# Mutating a nanobody against a Prunus citrate-binding protein-like target

The target, citrate-binding protein-like from Prunus: MINGPDSQIINSSYLLQGYNYSSGVWEFEAYGYVPYGTSSVCIMQVFGASAPHATTLMLRVYNGSLMYYTGPVLVPNIYDKWFKLNVIHDVDAAKLKVFIDGSLKLEADGRGGTSHAFKCGVYAQHNDSFYMESRWKHIQVLRK

The starting nanobody, numbered sequentially along its chain: EVQLVESGGGLVQAGGSLRLSCVASGITDSDSIMAWYRQPPGNERDWVATIGGSSKFYADSVKGRFTVSRDNAKNTLYLQMNSLEPEDTATYYCWDDDDEIWGQGTLVTVSS

Backbone model:
């Protein structure tokens, strides 16, 4: 199942949402791009968790570093270049894996929840940059 | 209002151990993403460790020596620091990502 056109530019606080899922193994695959200057911004997330939490995963950019929430750093400088992002969510095992350019950068536990969706774009965090932008192409959501 | 209070810092000889505590007030769910940071004298705040659910992540400089853990019944985050080195000298801060708050910090000094 393919979501989104060949490329999208998102430059206001907004996240594109894929299909909702509640079980199984799902993968988000896309190429992402963050121009210099976007900081304190979530660019990709797995929405849905056990209350009161909203997300099972957030990938954020702080000063060019791509991070799991506020740490660890997954990639120390992702500005001004396309990167391939793969996020695999095994709902029943409560496990997530994040790959950047084919290299495994993170394995994390799920945070519960009964419904999930992959989202990408820009979503402001505390002390965000005034200008926020991410670009996305070849977005695919795959069930395994 | 959620507050974080760190404790357990102090002066320790190189090779020694300390356990830092971060007690959270007002947190009703213990699955928050929490982290330890440290700020060496005259330097920026550096990430040390993160705990999310049961997943634990460490900076390369502390991996194998430091262990982050959480006691949900006490709303307390811990950092066990072993084999301390003078380069570990810093003020250590607790961070709660879901509530977006910092603690006040606790000073660790490692003497040679």
């Amino acid at each position: 199942m393919i979501n989104g056109p060949d490329s999208q530019i998102i430059n206001s606080s907004y996240l594109l949402q894929g299909y909702n899922y509640s079980s199984g193994v799902w993968e988000f695959e896309a190429y992402g791009y963050v121009p210099y200057g976007t900081s304190s911004v979530c660019i990709m997330q797995v929405f849905g968790a056990s209350a009161p939490h909203a997300t099972t995963l957030m990938l954020r950019v702080y000063n060019g570093s791509l991070m799991y929430y506020t740490g660890p750093v997954l990639v120390p400088n992702i500005y001004d270049k396309w990167f391939k992002l793969n996020v695999i969510h095994d709902v029943d095992a409560a496990k997530l894996k994040v790959f950047i350019d084919g290299s495994l950068k993170l394995e994390a536990d799920g945070r519960g929840g009964t419904s999930h969706a992959f989202k990408c774009g820009v979503y402001a965090q505390h002390n965000d940059s005034f200008y926020m932008e991410s670009r996305w192409k070849h977005i695919q959501v795959l069930r395994k | 209002e959620v507050q974080l209070v760190e404790s357990g810092g102090g002066l320790v000889q190189a090779g020694g151990s300390l356990r830092l505590s971060c007690v959270a007030s007002g947190i009703t769910d213990s699955d928050s993403i929490m982290a330890w940071y440290r700020q060496p004298p005259g330097n920026e705040r550096d990430w040390v460790a993160t705990i999310g659910g049961s997943s634990k992540f460490y900076a390369d400089s502390v991996k194998g020596r430091f262990t982050v853990s959480r006691d949900n019944a006490k709303n307390t985050l811990y950092l066990q620091m072993n084999s301390l080195e003078p380069e570990d000298t810093a003020t250590y801060y607790c961070w709660d990502d879901d509530d977006e708050i910092w603690g006040q910090g606790t000073l660790v000094t490692v003497s040679s």

All structures and binding changes described here were predicted by computer, and none was measured.

Mutant 1. With G52->T and F57->T, both in the nanobody's CDR2, predicted binding was weaker than for the starting design. G52 had only grazed target D109, whereas F57 had packed against target Y68, P72, L106 and A108. Losing that ring was a plausible cause, but the mutant could not be placed reliably on the target, and the two mutations could not be judged separately.

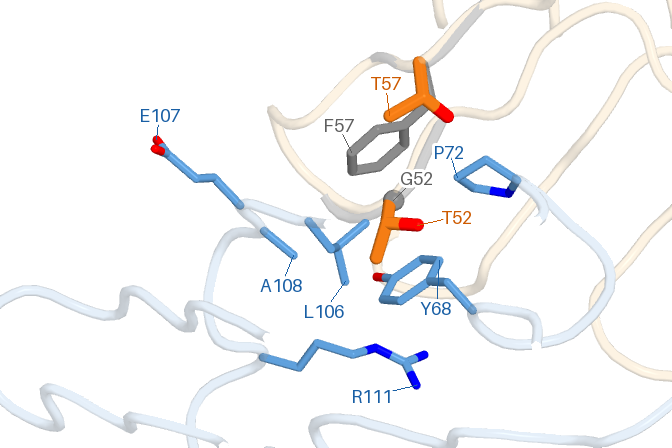
G52->T and F57->T overlaid on the earlier pose near target Y68, P72, L106 and R111, with old side chains gray, new ones orange and target residues blue. These views use one predicted model apiece and draw its polar contacts as dashes; the text goes by what most predictions agree on, which may be fewer bonds.

Mutant 2. T50->V, in CDR2, was predicted to impair binding. T50 had hydrogen-bonded to the backbone of target G71. Valine is nearly the same shape but has a methyl in place of the hydroxyl, which suggested that the polar group mattered, although the mutant's own pose was too uncertain to interpret.

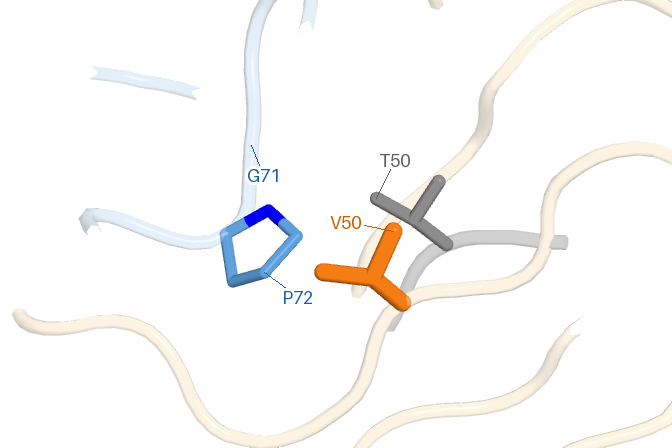
T50->V beside target G71 and P72.

Mutant 3. The CDR1 pair D31->T and I33->V left predicted binding about the same. T31 kept the backbone hydrogen bond to target R111, packed against that residue and added a hydrogen bond to target H53. The shorter V33 still touched target Y69 and R111 but no longer reached Y68. Gains and losses may have cancelled, and neither mutation was kept.

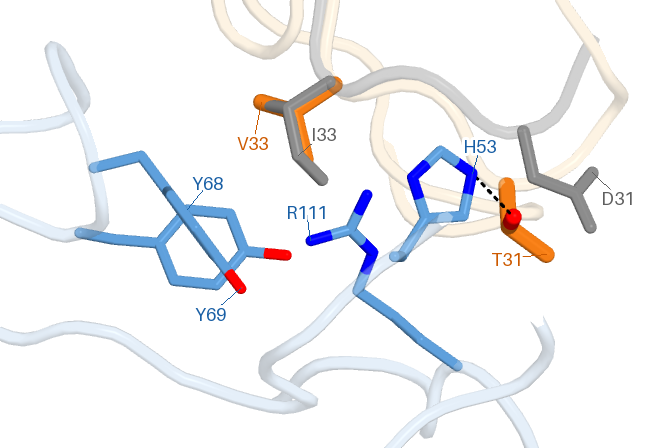
D31->T and I33->V with target H53, Y68, Y69 and R111.

Mutant 4. After D97->F in CDR3, the nanobody was predicted to bind more weakly. D97 had formed a salt bridge with target R60 and packed against Y69. No dependable pose emerged for the mutant, but phenylalanine has no charge to pair with arginine, and its bulk may also have been hard to fit.

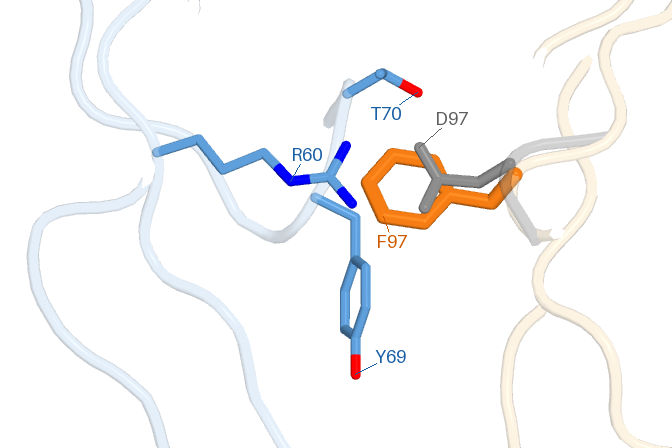
D97->F overlaid on the earlier pose near target R60, Y69 and T70.

Mutant 5. G52->F gave weaker predicted binding. The glycine had made almost no contact, so there was little to lose directly. A rigid ring might have crowded the site or changed the shape of CDR2, but the mutant's placement was too uncertain to tell.

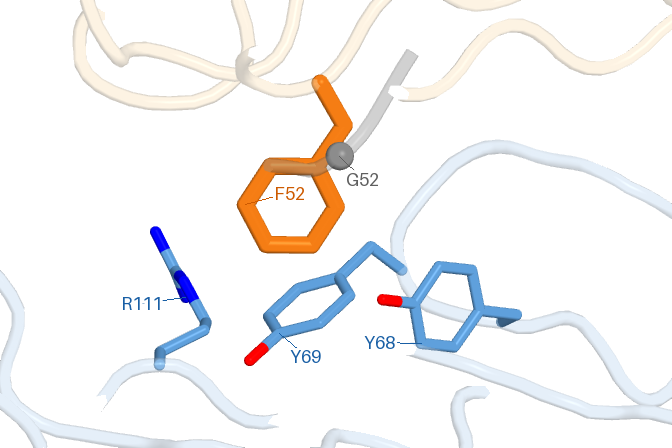
G52->F near target Y68, Y69 and R111.

Mutant 6. D97->S was predicted to impair binding, and the complex had no well-defined arrangement. Serine is small and polar, so bulk could not explain this result. What it shared with phenylalanine was the lack of a negative charge, which pointed to the salt bridge with target R60 as the important feature.

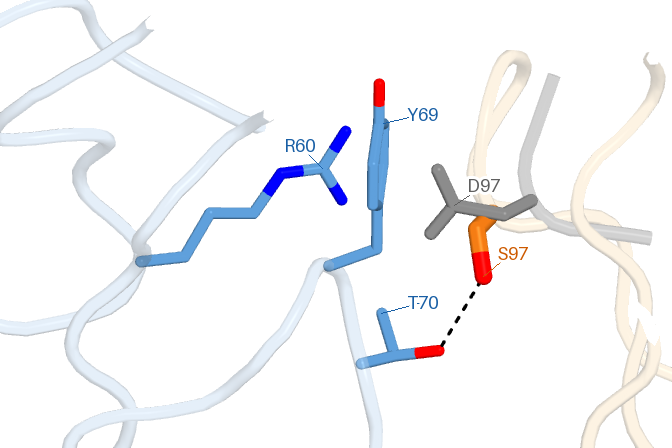
D97->S beside target R60, Y69 and T70.

Mutant 7. Predicted binding hardly changed with D98->T in CDR3, which was not kept. D98 had hydrogen-bonded to target H53, packed against it and formed a salt bridge with R111, while T98 merely brushed target P52 and H53. The nanobody's other acids may have compensated: D97 gained a salt bridge to target R111, and E100 one to target R60. Contacts shifted further away too, including the loss of the hydrogen bond from nanobody W95 to target T70.

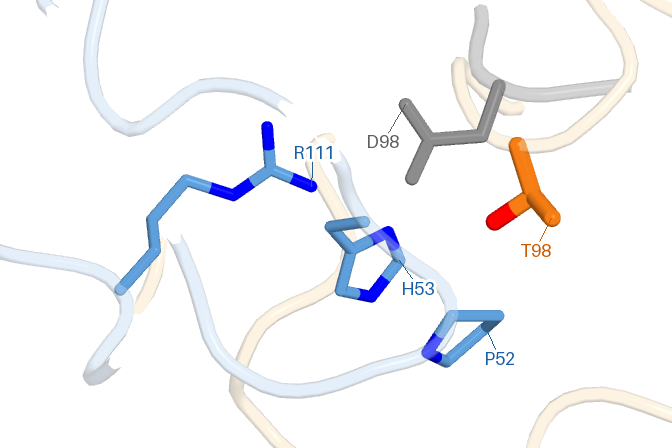
D98->T with target P52, H53 and R111.

Mutant 8. Combining S54->Y in CDR2 with D97->H in CDR3 made predicted binding weaker. S54 had hydrogen-bonded to target D109 through both its backbone and its side chain, and D97 had paired with target R60. The new contacts could not be read with confidence. Losing the acid fitted the earlier results at position 97, but the tyrosine's share remained unknown.

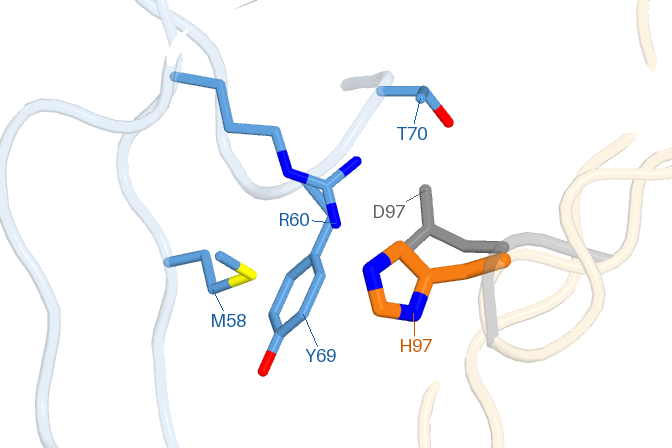
D97->H overlaid on the earlier pose near target M58, R60, Y69 and T70.

Mutant 9. S54->A made no appreciable difference to predicted binding. Alanine lost the side-chain hydrogen bond to target D109 but preserved the backbone one, so the serine hydroxyl appeared dispensable. The starting sequence remained the best design so far.

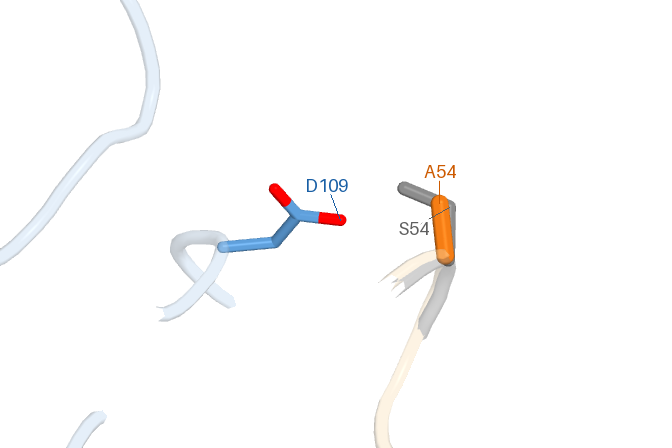
S54->A next to target D109.

Mutant 10. The F57->L mutant was predicted to bind more weakly, and its position on the target was uncertain. Leucine is hydrophobic too, but it is smaller and lacks a flat face. The patch formed by target Y68, P72, L106 and A108 seemed to need the size or shape of the aromatic ring, as well as its nonpolar character.

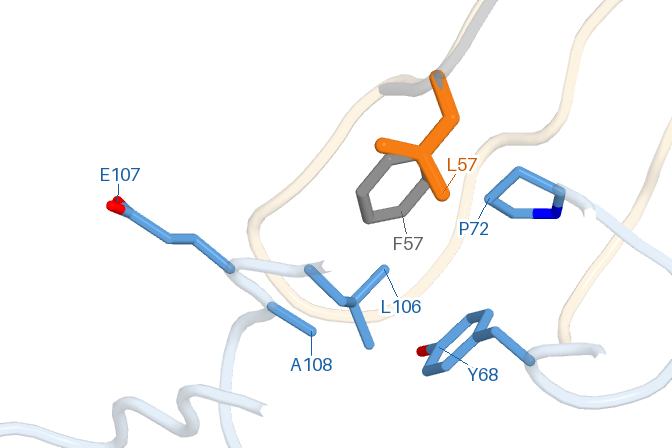
F57->L overlaid on the earlier pose near target Y68, P72, L106 and A108.

Mutant 11. With G53->R in CDR2, predicted binding was much stronger, and this became the best design so far. Glycine had scarcely touched target D109, whereas arginine packed against it and hydrogen-bonded to it through the nanobody's backbone. No salt bridge appeared. A positive charge near the acid may still have helped, and replacing a flexible glycine may have steadied the loop.

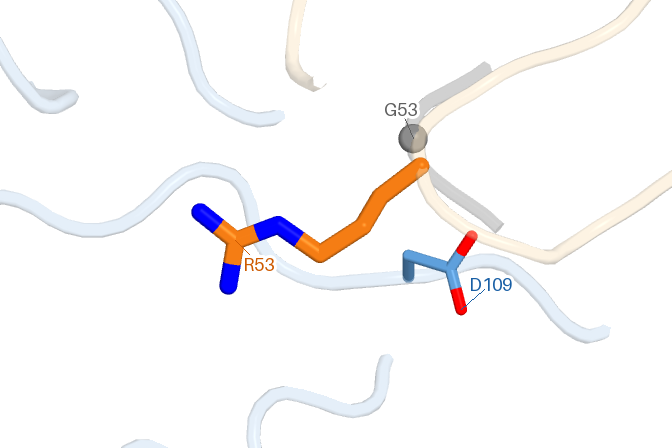
G53->R next to target D109.

Mutant 12. S54->H, made on the R53 design, left predicted binding essentially unchanged and was not kept. Histidine retained the backbone hydrogen bond to target D109 and traded the side-chain bond for packing. As with alanine, the backbone seemed to supply the useful contact.

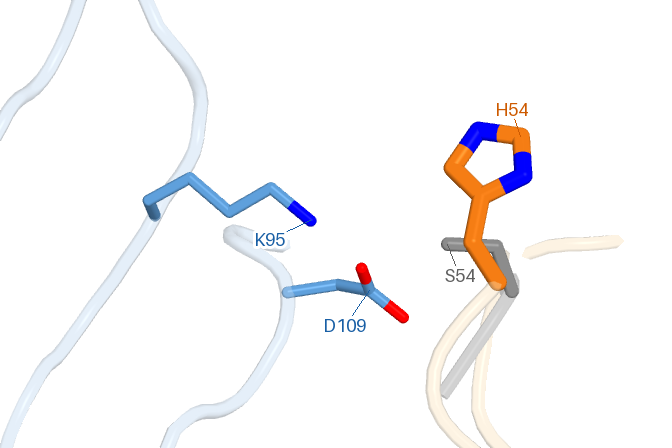
S54->H with target K95 and D109.

Mutant 13. S55->D, in CDR2, was predicted to impair binding. S55 had hydrogen-bonded to target D109. The aspartate kept bonds involving the backbones and packed against target A108 and D109, but it brought two negative charges close together. Repulsion was the likely cost. Nanobody R53 also lost its backbone bond to D109, and nanobody D98 its packing against target H53.

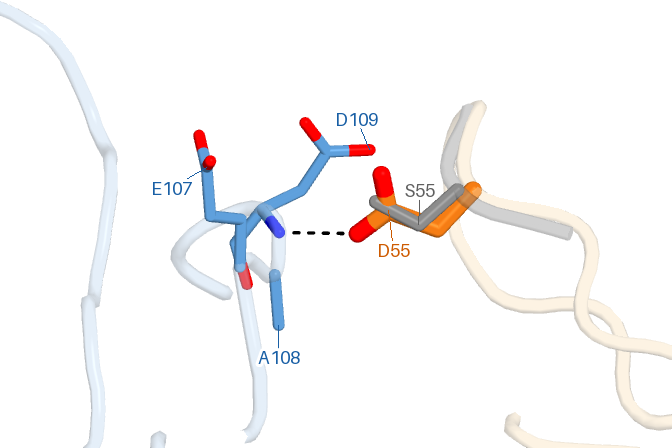
S55->D beside target E107, A108 and D109.

Mutant 14. Predicted binding was weaker after S32->G in CDR1. Both residues made only marginal contact with target H53 and R111, so the contacts did not explain the result. Glycine may have loosened the loop that positioned its neighbors.

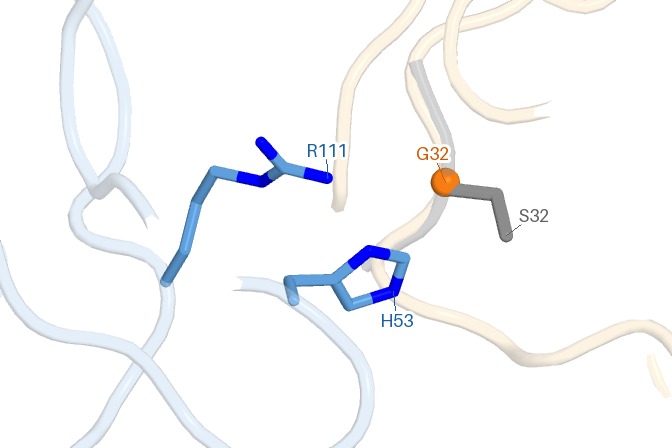
S32->G near target H53 and R111.

Mutant 15. D31->N was predicted to improve binding and was carried forward alongside R53. Asparagine kept the backbone hydrogen bond to target R111 and added packing against it. Removing an acid beside an arginine might look costly, but D31 had formed no salt bridge there, and a neutral amide perhaps settled against it more easily. Threonine had gained similar packing in mutant 3 without a net benefit, though alongside a second mutation.

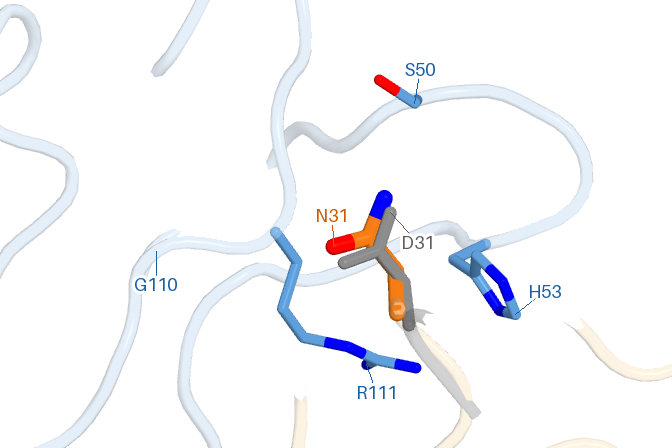
D31->N with target S50, H53, G110 and R111.

Mutant 16. I33->V together with the reversion R53->G made predicted binding far weaker than for the best design so far. V33 packed against target Y69 and R111, just as I33 had in that design. G53, however, lost both the packing and the backbone hydrogen bond to target D109. Given mutant 11, the reversion probably accounted for most of the drop, although the valine was never tested alone.

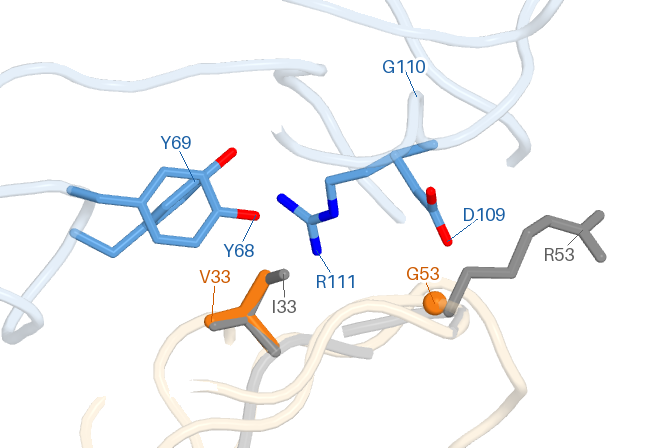
I33->V and R53->G with target Y68, Y69, D109 and R111.

Mutant 17. With G52->L in CDR2 and E100->R in CDR3, the nanobody was predicted to bind more tightly, and both mutations were kept. L52 packed against target R111, a contact glycine had lacked. R100 hydrogen-bonded to target Q125, which E100 had only skimmed, though it also sat near the like-charged target R60. Nanobody S55 regained a hydrogen bond to the backbone of target D109, while R53 lost its backbone bond to that residue. Neither mutation could be credited alone. Threonine and phenylalanine at position 52 had been tried in other sequence contexts, so leucine's better showing might have reflected its shape or its neighbors.

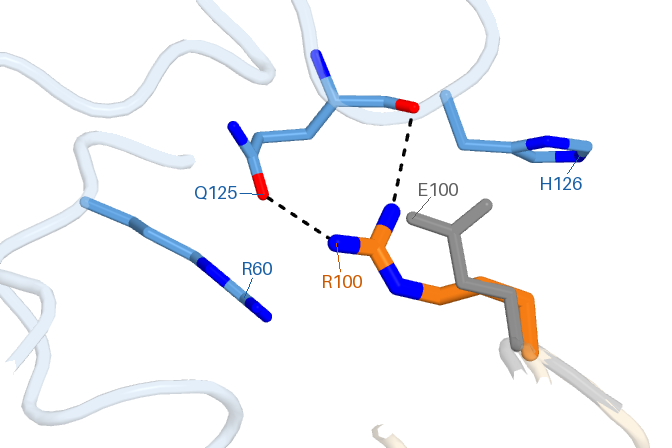
E100->R with target R60, Q125 and H126.

Mutant 18. T50->F gave weaker predicted binding than the best design so far. The ring packed against target Y68, Y69, G71 and P72, and nanobody W95 and D97 gained hydrogen bonds to target T70, but the bond to the G71 backbone was gone. Valine had lacked the same hydroxyl, suggesting that this well-placed hydrogen bond was worth more than the added contacts.

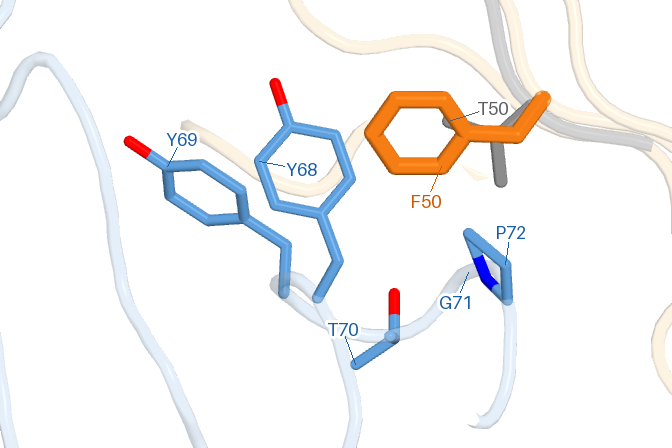
T50->F among target Y68, Y69, T70, G71 and P72.

The best design overall was mutant 17, which carried D31->N, G52->L, G53->R and E100->R. It had a confidently modelled interface and was predicted to bind far more tightly than the starting nanobody.

Its sequence: EVQLVESGGGLVQAGGSLRLSCVASGITDSNSIMAWYRQPPGNERDWVATILRSSKFYADSVKGRFTVSRDNAKNTLYLQMNSLEPEDTATYYCWDDDDRIWGQGTLVTVSS

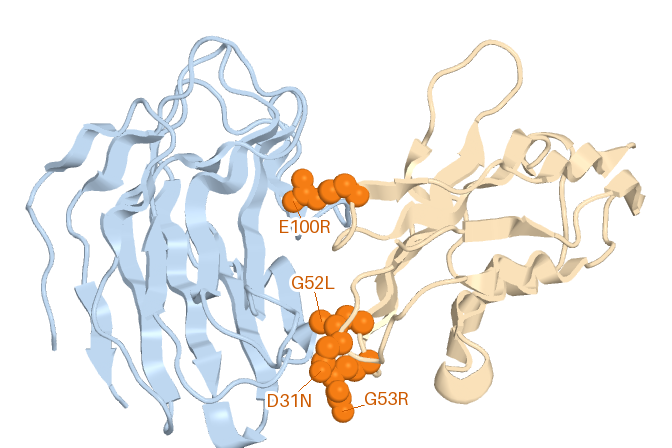
The whole final complex, with the target pale blue, the nanobody pale orange and the side chains that differ from the start as orange spheres.

The predictions favored three anchors already present in the nanobody: an aromatic ring at 57 on the patch around target Y68 and P72, a small hydroxyl side chain at 50 for the G71 backbone, and an acid at 97 for R60. Framework Y37 and W47, along with CDR3 W95, also contacted the target's T70 to P72 loop, but they were never varied.

Around target D109, the predictions favored arginine at nanobody position 53, the source of the largest gain, and serine at 55, while 54 tolerated alanine or histidine. Against target R111, they favored a neutral asparagine at 31, and the acid at 98 appeared replaceable. Leucine at 52 and arginine at 100 were supported only as a pair.

The changes to avoid, on these predictions, were an acid at 55 beside target D109, glycine at 32 or 53, phenylalanine at 52, and any loss of the ring at 57, the hydroxyl at 50 or the charge at 97.